User: The target is a VOC domain-containing protein from Bacillota, and the binder is a nanobody. Both chains are numbered sequentially from their first residue.
Target sequence: MNIQFHHIQITVNDVKKAEGFYDQLFAVLDFDLQKKYSGYLEHADMEVVEYIGDSFDFGICSPRKEWKNEKIDSRKPGSVQHIAFKAESREVVDAIFPKIKALGVKILHDRPMEYKERIAPNYYALFFESPEGIRFELFHYA
Starting nanobody: QVQLQESGGGLVQAGGSLRLSCAASGSLTRILFMGWYRQAPGKQREFVAISHKHVTAEAGSVKGRFTISRDNAKNTVYLQMNSLEPEDTAVYYCNVLGIEGNYWGQGTQVTVSA

Computed backbone of the complex, before any changes:
Amino acid sequence: MNIQFHHIQITVNDVKKAEGFYDQLFAVLDFDLQKKYSGYLEHADMEVVEYIGDSFDFGICSPRKEWKNEKIDSRKPGSVQHIAFKAESREVVDAIFPKIKALGVKILHDRPMEYKERIAPNYYALFFESPEGIRFELFHYA
Amino acid sequence: QVQLQESGGGLVQAGGSLRLSCAASGSLTRILFMGWYRQAPGKQREFVAISHKHVTAEAGSVKGRFTISRDNAKNTVYLQMNSLEPEDTAVYYCNVLGIEGNYWGQGTQVTVSA
Repeated sequence: MNIQFHHIQITVNDVKKAEGFYDQLFAVLDFDLQKKYSGYLEHADMEVVEYIGDSFDFGICSPRKEWKNEKIDSRKPGSVQHIAFKAESREVVDAIFPKIKALGVKILHDRPMEYKERIAPNYYALFFESPEGIRFELFHYA
Repeated sequence: QVQLQESGGGLVQAGGSLRLSCAASGSLTRILFMGWYRQAPGKQREFVAISHKHVTAEAGSVKGRFTISRDNAKNTVYLQMNSLEPEDTAVYYCNVLGIEGNYWGQGTQVTVSA
């Protein structure tokens, strides 16, 4: 039995505005944006944009109208606390960091950091937020 | 697909200046980032400078000495390198990130003699 993580879809406040940011983020992360798909699911009254990757896909979608002004907070139950992308090396994290910084996003400690965490002794991670406050991590450990 | 034409490298005396240029051609519809990375012998490739829309940034080690600029009409990025030091000796790589993909130049050697 070989079950693999295939995709995640997250709800954003404004899909078209978020698409402007996520296009740039996923280009930086080497997704092939020519594979990007946009659509509207009539039965759900839901806009979607899907970024197609080599190992998994990442989607953003619109909220129901009663929630479109909901404040995003990573500590609300059921919300996304963060999403992590694994880089093949520390050098890749360092090479990508200037591009993430150029997007104008909030970056924890303004740089990638080494962490002596229970997870791994050589853990190197860049933590940043989307403009709406959804948390992301780009990391490497050996 | 996309071709990157780098020029402007060479041998220069410490304290001197060089101007690198990189012209992108081919099937490009929208360029998001243009920039420069470098790799010294025995070291990993490191960030030098990046241009994104009206935002530019240079690595701390070259800030104040190197200036990136971009001519969007020609899909060309430049690196003005002033006050060069021997530690700047490296192969300099143009990097262009567009909707179609992430492209790297073949590299141009910059050698700074003491």
The structures and the binding outcomes discussed here are all computational estimates based on predicted interfaces; none has been measured. The first substitution is I99N, in CDR3. What does Ile99 do, and how does the mutant fare?

Model: In the parent, the binder's Ile99 packs against Leu33 of the target. The mutant ranks worse, so the parent stays. The model settles on no reliable placement for Asn99. A likely reason is polarity: asparagine gives Leu33 a less greasy partner than isoleucine does.

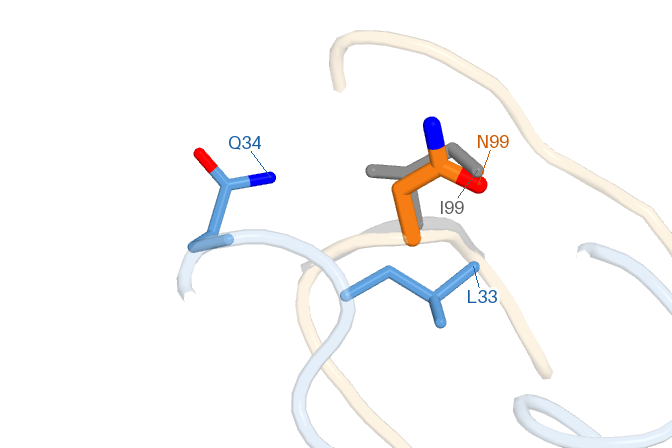
Close-up of I99N, with the old side chain in gray, the new one in orange, and target residues Leu33 and Gln34 in blue. Throughout, dashed lines are the polar contacts of just the one model drawn; the text goes by what most predictions agree on, which may be fewer bonds.

User: Now L32I/V55T/I99V on that same parent. That is one substitution in each CDR. What are those residues touching?

Model: Leu32, in CDR1, only grazes the target's Gln24 and Ala27. Val55, in CDR2, makes similarly light contact with Ala102, while Ile99 packs on Leu33. This mutant also comes out behind in the prediction, and the parent is kept. None of the three new side chains is placed with confidence, so the contacts don't explain the drop, and nothing here separates one substitution from another.

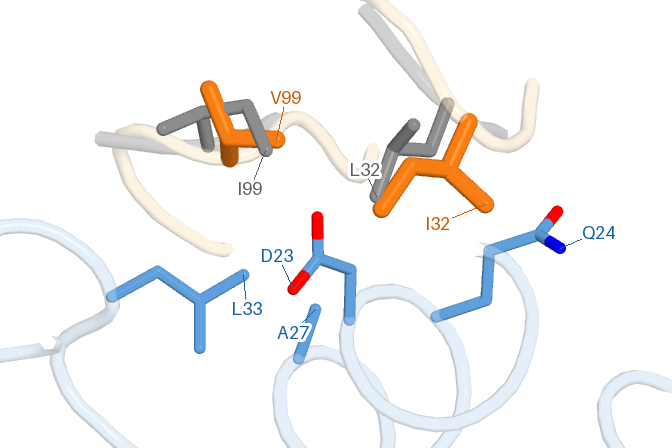
Close-up of L32I/I99V beside target residues Asp23, Gln24, Ala27 and Leu33.

User: Next is F33E/N95I/E100Y, again on the starting design. What is at stake at those positions?

Model: Phe33, in CDR1, packs on the target's Val28, Lys99 and Leu103. In CDR3, Asn95 hydrogen-bonds to Lys99, and Glu100 lightly touches Gln34. The calculation strongly disfavors the mutant, and the parent remains. No trustworthy pose emerges for the new residues. F33E probably contributes, since it puts a charge where an aromatic ring met Val28 and Leu103, but N95I also removes a polar partner of Lys99, and the two effects can't be separated.

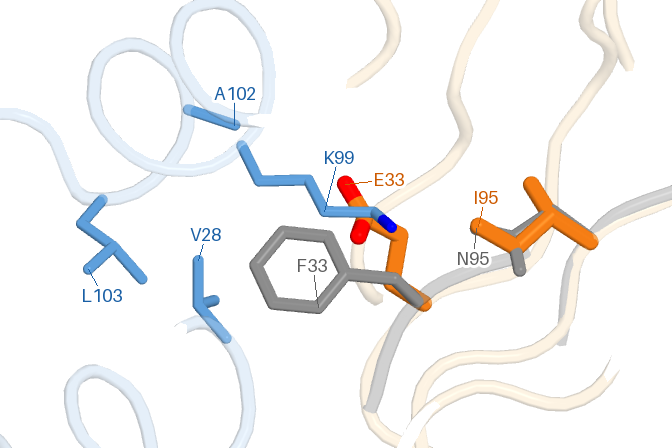
F33E/N95I laid onto the earlier design's pose, with target residues Val28, Lys99, Ala102 and Leu103.

User: What about L32Y alone? Leu32 has only that light contact with Gln24 and Ala27.

Model: Computed binding goes up, and the L32Y mutant becomes the new parent. Tyr32 now packs on Gln24, Ala27 and Leu33 of the target. Elsewhere on the binder, Tyr37 gains a hydrogen bond to Lys99, and His52 gains both packing on Ala102 and a hydrogen bond to its backbone. The larger aromatic side chain plausibly covers more of the target's surface than leucine could.

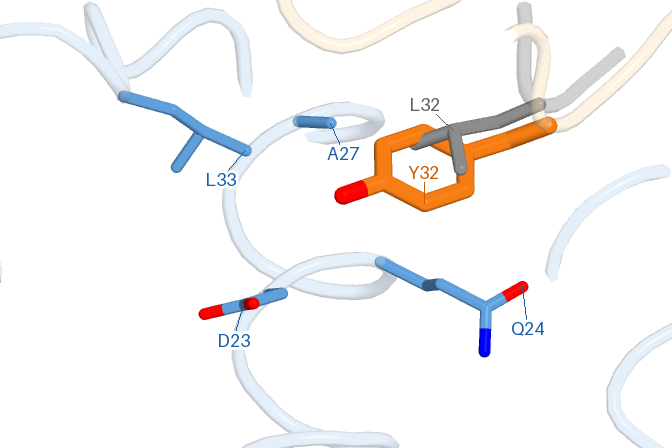
Close-up of L32Y beside target residues Asp23, Gln24, Ala27 and Leu33.

User: With Tyr32 in the parent, consider Y32D/I50V/L97V.

Model: Tyr32 has the packing just described. Ile50, in CDR2, packs on the target's Lys99, and Leu97, in CDR3, packs on Ala27, Val28 and Lys99. The mutant is a far poorer predicted binder, and the parent stands. The model finds no dependable pose for any of the three replacements. All of them are smaller than the residues they replace, so lost packing is a reasonable inference, though the share owed to each is unknown.

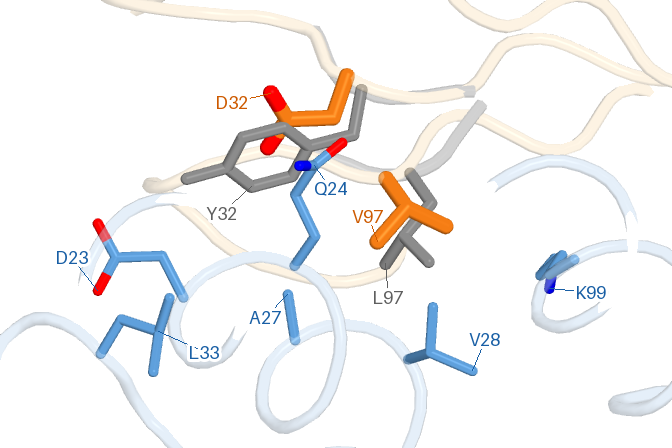
Close-up of Y32D/L97V beside target residues Asp23, Gln24, Ala27, Val28, Leu33 and Lys99.

User: Y32F/F33D/I50D keeps an aromatic ring at position 32 but places two acids nearby. How does that rank?

Model: The parent uses Tyr32 on Gln24, Ala27 and Leu33, Phe33 on Val28, Lys99 and Leu103, and Ile50 on Lys99. Against it, the mutant ranks far worse and is not carried forward. Its new side chains have no confident placement. The two acids replace hydrophobic side chains, which may well cost more packing than any attraction to Lys99 returns. Y32F can't be judged in this company.

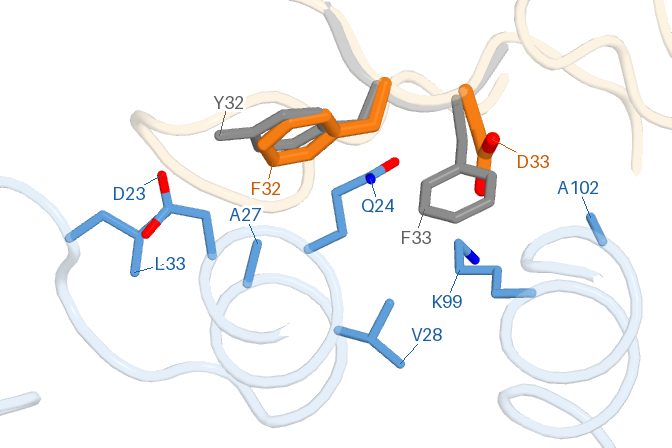
Y32F/F33D laid onto the earlier design's pose, with target residues Asp23, Gln24, Ala27, Val28, Leu33, Lys99 and Ala102.

User: R30K/A57Y/E100S moves to other positions. Do the original residues do anything at the interface?

Model: Very little. Arg30, in CDR1, and Ala57, in CDR2, have no steady contact with the target, and Glu100 only brushes Gln34. The mutant is favored by the calculation and becomes the parent, carrying all three substitutions. Tyr57 now packs on the target's Pro98 and Lys101, while Lys30 and Ser100 make no lasting contact. The added aromatic surface at position 57 is the most visible gain, but the three changes came together, so the credit can't be assigned with certainty.

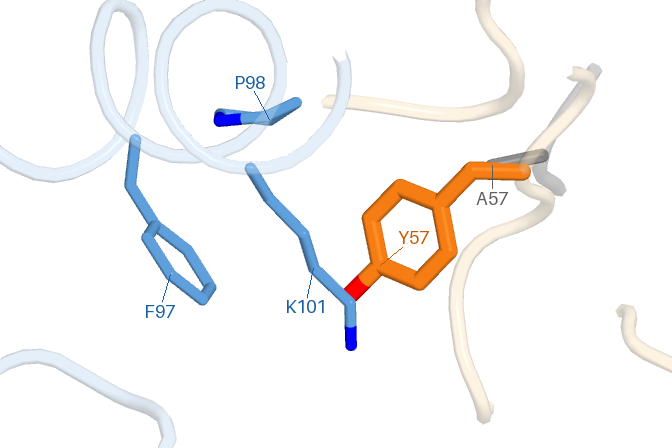
Close-up of A57Y beside target residues Phe97, Pro98 and Lys101.

User: From this newer parent, try Y32H/L97F/I99A.

Model: Here Tyr32 packs on Gln24 and Ala27, Leu97 on Ala27, Val28 and Lys99, and Ile99 on Leu33. The mutant falls far behind in the prediction, leaving the parent in place. None of the new residues settles into a pose the model trusts. Alanine offers Leu33 much less surface than isoleucine, which may contribute, but the trial doesn't reveal how much histidine or phenylalanine matters.

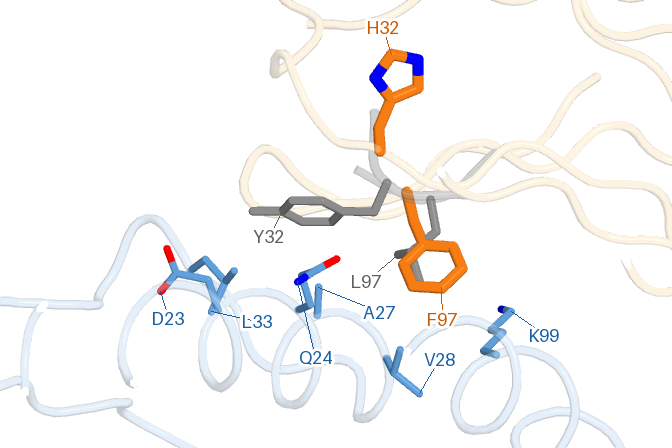
Close-up of Y32H/L97F beside target residues Asp23, Gln24, Ala27, Val28, Leu33 and Lys99.

User: F33Y/V55I/N95A looks gentler, since Tyr33 keeps a ring. What happens?

Model: Phe33 packs on Val28, Lys99 and Leu103, Val55 touches Ala102 lightly, and Asn95 hydrogen-bonds to Lys99. Despite the modest look of the changes, computed binding goes down sharply, and the parent is retained. The new side chains lack a confident pose. Alanine can't replace asparagine's side-chain hydrogen bond to Lys99, which is one plausible cost; the separate effects of F33Y and V55I stay hidden.

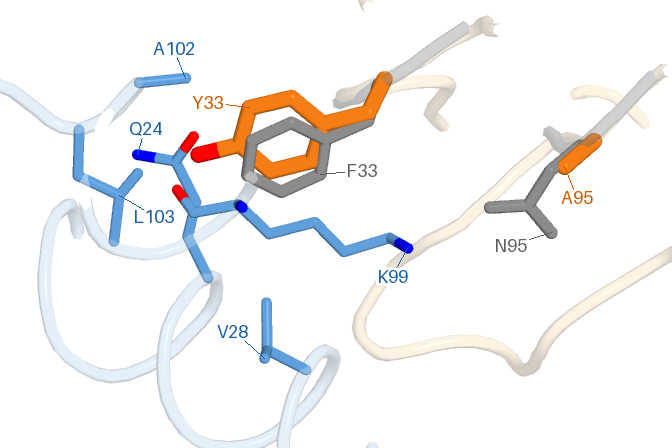
F33Y/N95A laid onto the earlier design's pose, with target residues Gln24, Val28, Lys99, Ala102 and Leu103.

User: Here is a single substitution, Y32R, at the spot where Tyr32 packs on Gln24 and Ala27. Can a long, charged side chain do the same job?

Model: Not according to the prediction: the mutant ranks far worse, and Tyr32 stays in the parent. Arg32 has no reliable modelled position. Because nothing else changes, the loss belongs to this substitution. Arginine has length but no aromatic ring, and its charge is probably a poor match for a surface that includes Ala27.

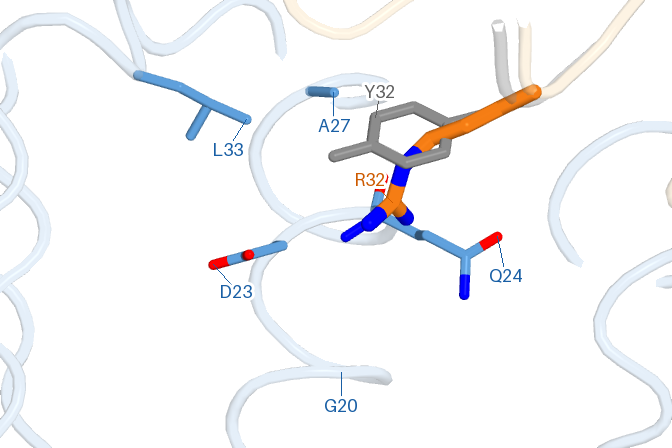
Y32R laid onto the earlier design's pose, with target residues Gly20, Asp23, Gln24, Ala27 and Leu33.

User: And the opposite charge, Y32D, now on its own?

Model: This mutant is also heavily disfavored by the calculation, so the parent is unchanged. Asp32 keeps no steady contact with the target, and the packing on Gln24 and Ala27 disappears. His52 loses its hydrogen bond to the backbone of Ala102 and its packing on Ala102 and Leu103. Gln44, in the framework, gains a hydrogen bond to the target's Glu91, which evidently doesn't compensate. A short, charged side chain is likely too small and too polar to replace tyrosine here.

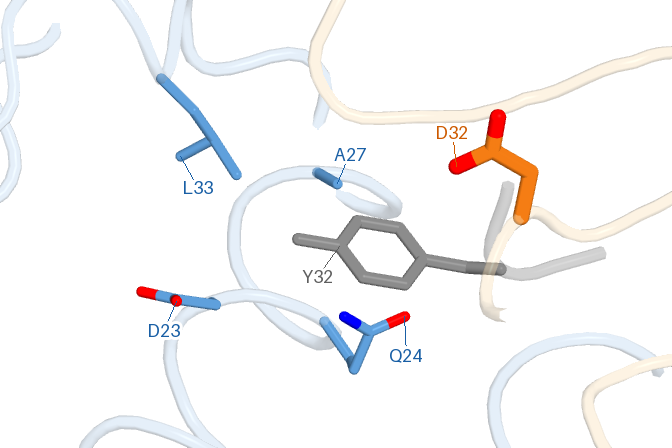
Close-up of Y32D beside target residues Asp23, Gln24, Ala27 and Leu33.

User: Then Y32L/I50M/I99N, which returns leucine to position 32 and changes two other contact residues.

Model: In the parent, Tyr32 covers Gln24 and Ala27, Ile50 packs on Pro98 and Lys99, and Ile99 meets Leu33. The mutant is a much poorer predicted binder and is set aside. The model can't place the new side chains confidently. Losing the aromatic ring at 32 and adding polarity at 99 both fit the decline, but their shares, and that of I50M, remain unresolved.

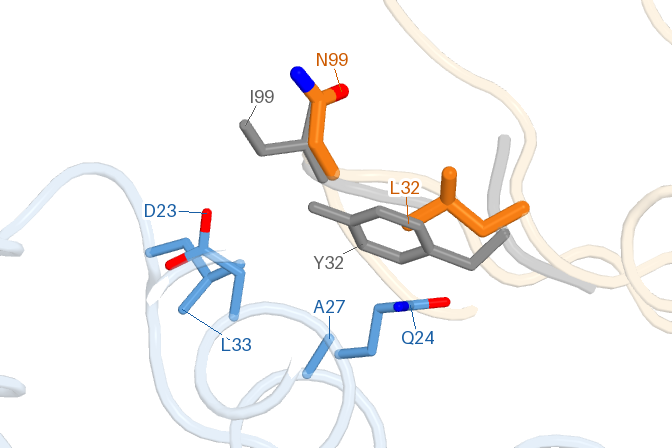
Y32L/I99N laid onto the earlier design's pose, with target residues Asp23, Gln24, Ala27 and Leu33.

User: I50F/V55I/I99Y makes all three side chains larger. The parent has Ile50 on Pro98 and Lys99, Val55 lightly on Ala102, and Ile99 on Leu33. Does more bulk help?

Model: The mutant comes out far behind, and the parent holds, even though the modelled contacts increase. Phe50 packs on Pro98, Lys99 and Ala102, and Ile55 packs on Ala102. Tyr99 packs on Asp23, Leu33 and Lys36, and its backbone hydrogen-bonds to Gln34. Tyr32 also reaches Asp23, while Tyr37 loses its packing on Ala95. That one loss hardly explains so large a drop. More contacts don't guarantee better predicted binding.

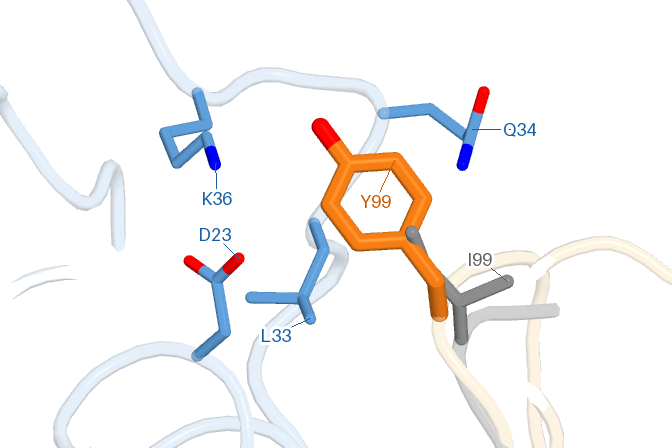
Close-up of I99Y beside target residues Asp23, Leu33, Gln34 and Lys36.

User: How about F33M/V55M/Y57N?

Model: Phe33 packs on Val28, Lys99 and Leu103, Val55 touches Ala102, and Tyr57 packs on Pro98 and Lys101. Removing the two aromatics and changing Val55 gives a mutant that ranks far worse, so the parent carries on. No confident pose is available for the replacements. Lost aromatic packing at 33 and 57 is a fair inference, but this combination can't say which position matters more.

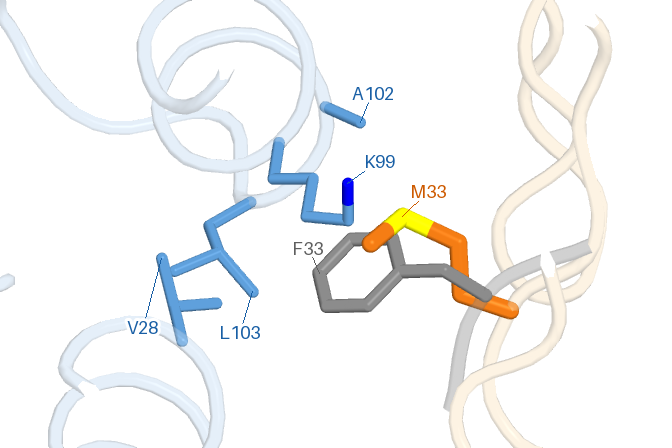
F33M laid onto the earlier design's pose, with target residues Val28, Lys99, Ala102 and Leu103.

User: Now Y32W/N95D/L97I. The parent has Tyr32 on Gln24 and Ala27, Asn95 hydrogen-bonded to Lys99, and Leu97 on Ala27, Val28 and Lys99.

Model: The mutant ranks better and becomes the parent. Trp32 packs on Asp23, Gln24, Ala27 and Leu33, Asp95 forms a salt bridge with Lys99, and Ile97 keeps the contacts of Leu97. Tyr37 trades its hydrogen bond to Lys99 for packing on it. A broader aromatic surface and an acid facing a lysine both suit the site, though the gain belongs to the set rather than to any one member.

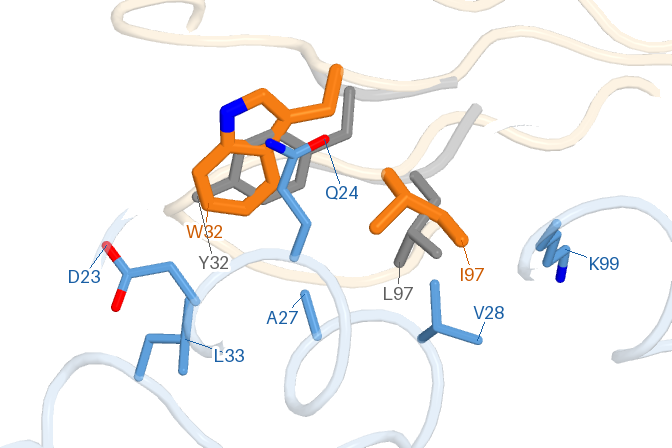
Close-up of Y32W/L97I beside target residues Asp23, Gln24, Ala27, Val28, Leu33 and Lys99.

User: D95K then tests that salt bridge to Lys99 by reversing the charge.

Model: Computed binding drops steeply, and Asp95 is retained. Lys95 has no dependable pose. As the only change, it carries the whole loss. The natural inference is that two positive charges, Lys95 on the binder and Lys99 on the target, repel each other where an attraction used to be.

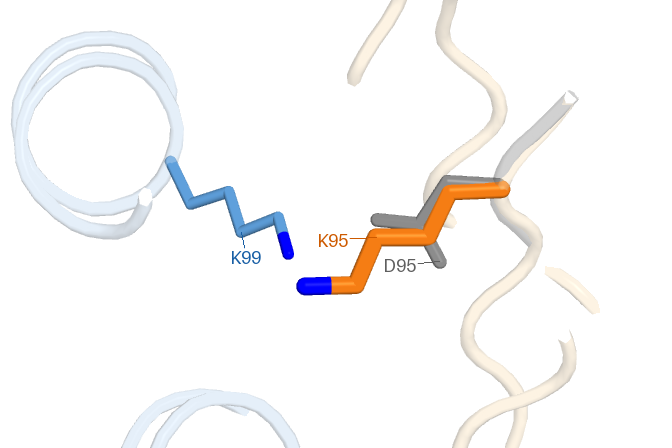
D95K laid onto the earlier design's pose, with target residue Lys99.

User: Which design is the overall best, and how does it compare with the start?

Model: It is the Y32W/N95D/L97I mutant, which also carries R30K, A57Y and E100S from the earlier parent. It ranks far better than the starting design, and its predicted interface is confident.
Final sequence: QVQLQESGGGLVQAGGSLRLSCAASGSLTKIWFMGWYRQAPGKQREFVAISHKHVTYEAGSVKGRFTISRDNAKNTVYLQMNSLEPEDTAVYYCDVIGISGNYWGQGTQVTVSA

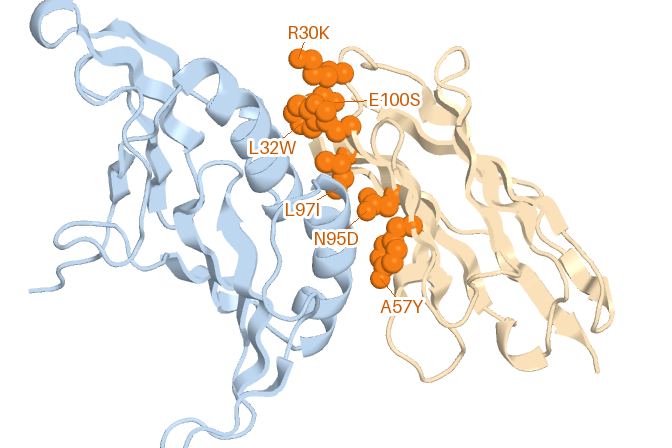
The whole final complex, with the target in pale blue, the binder in pale orange, and side chains that differ from the start as orange spheres.

User: What does this target want from a binder?

Model: The predictions favor a large aromatic at binder position 32, over the target's Gln24, Ala27 and Leu33. Tyrosine improves on leucine by itself, and tryptophan appears in the best design; arginine and aspartate each fail alone.

At position 95, facing Lys99, they favor a side chain that can pair with a positive charge. Asparagine serves, aspartate belongs to the best set, and lysine is the one to avoid.

Phe33 is best kept for Val28, Lys99 and Leu103. Glutamate, aspartate, tyrosine and methionine all appear in losing mutants, though never alone. Ile50, near Pro98 and Lys99, calls for the same caution: valine, aspartate, methionine and phenylalanine all lose in combination.

Position 97 suits a branched hydrophobic such as leucine or isoleucine against Ala27 and Val28; valine and phenylalanine occur only in losing sets. Tyr57 is a promising partner for Pro98 and Lys101, but its benefit is not isolated. At 99, isoleucine is the safer choice: asparagine loses alone, and valine, alanine and tyrosine lose in company. His52 is worth keeping for its contacts with Gln24, Ala102 and Leu103, although no trial changes it directly.

Above all, the predictions favor matching chemistry over adding bulk or contacts for their own sake.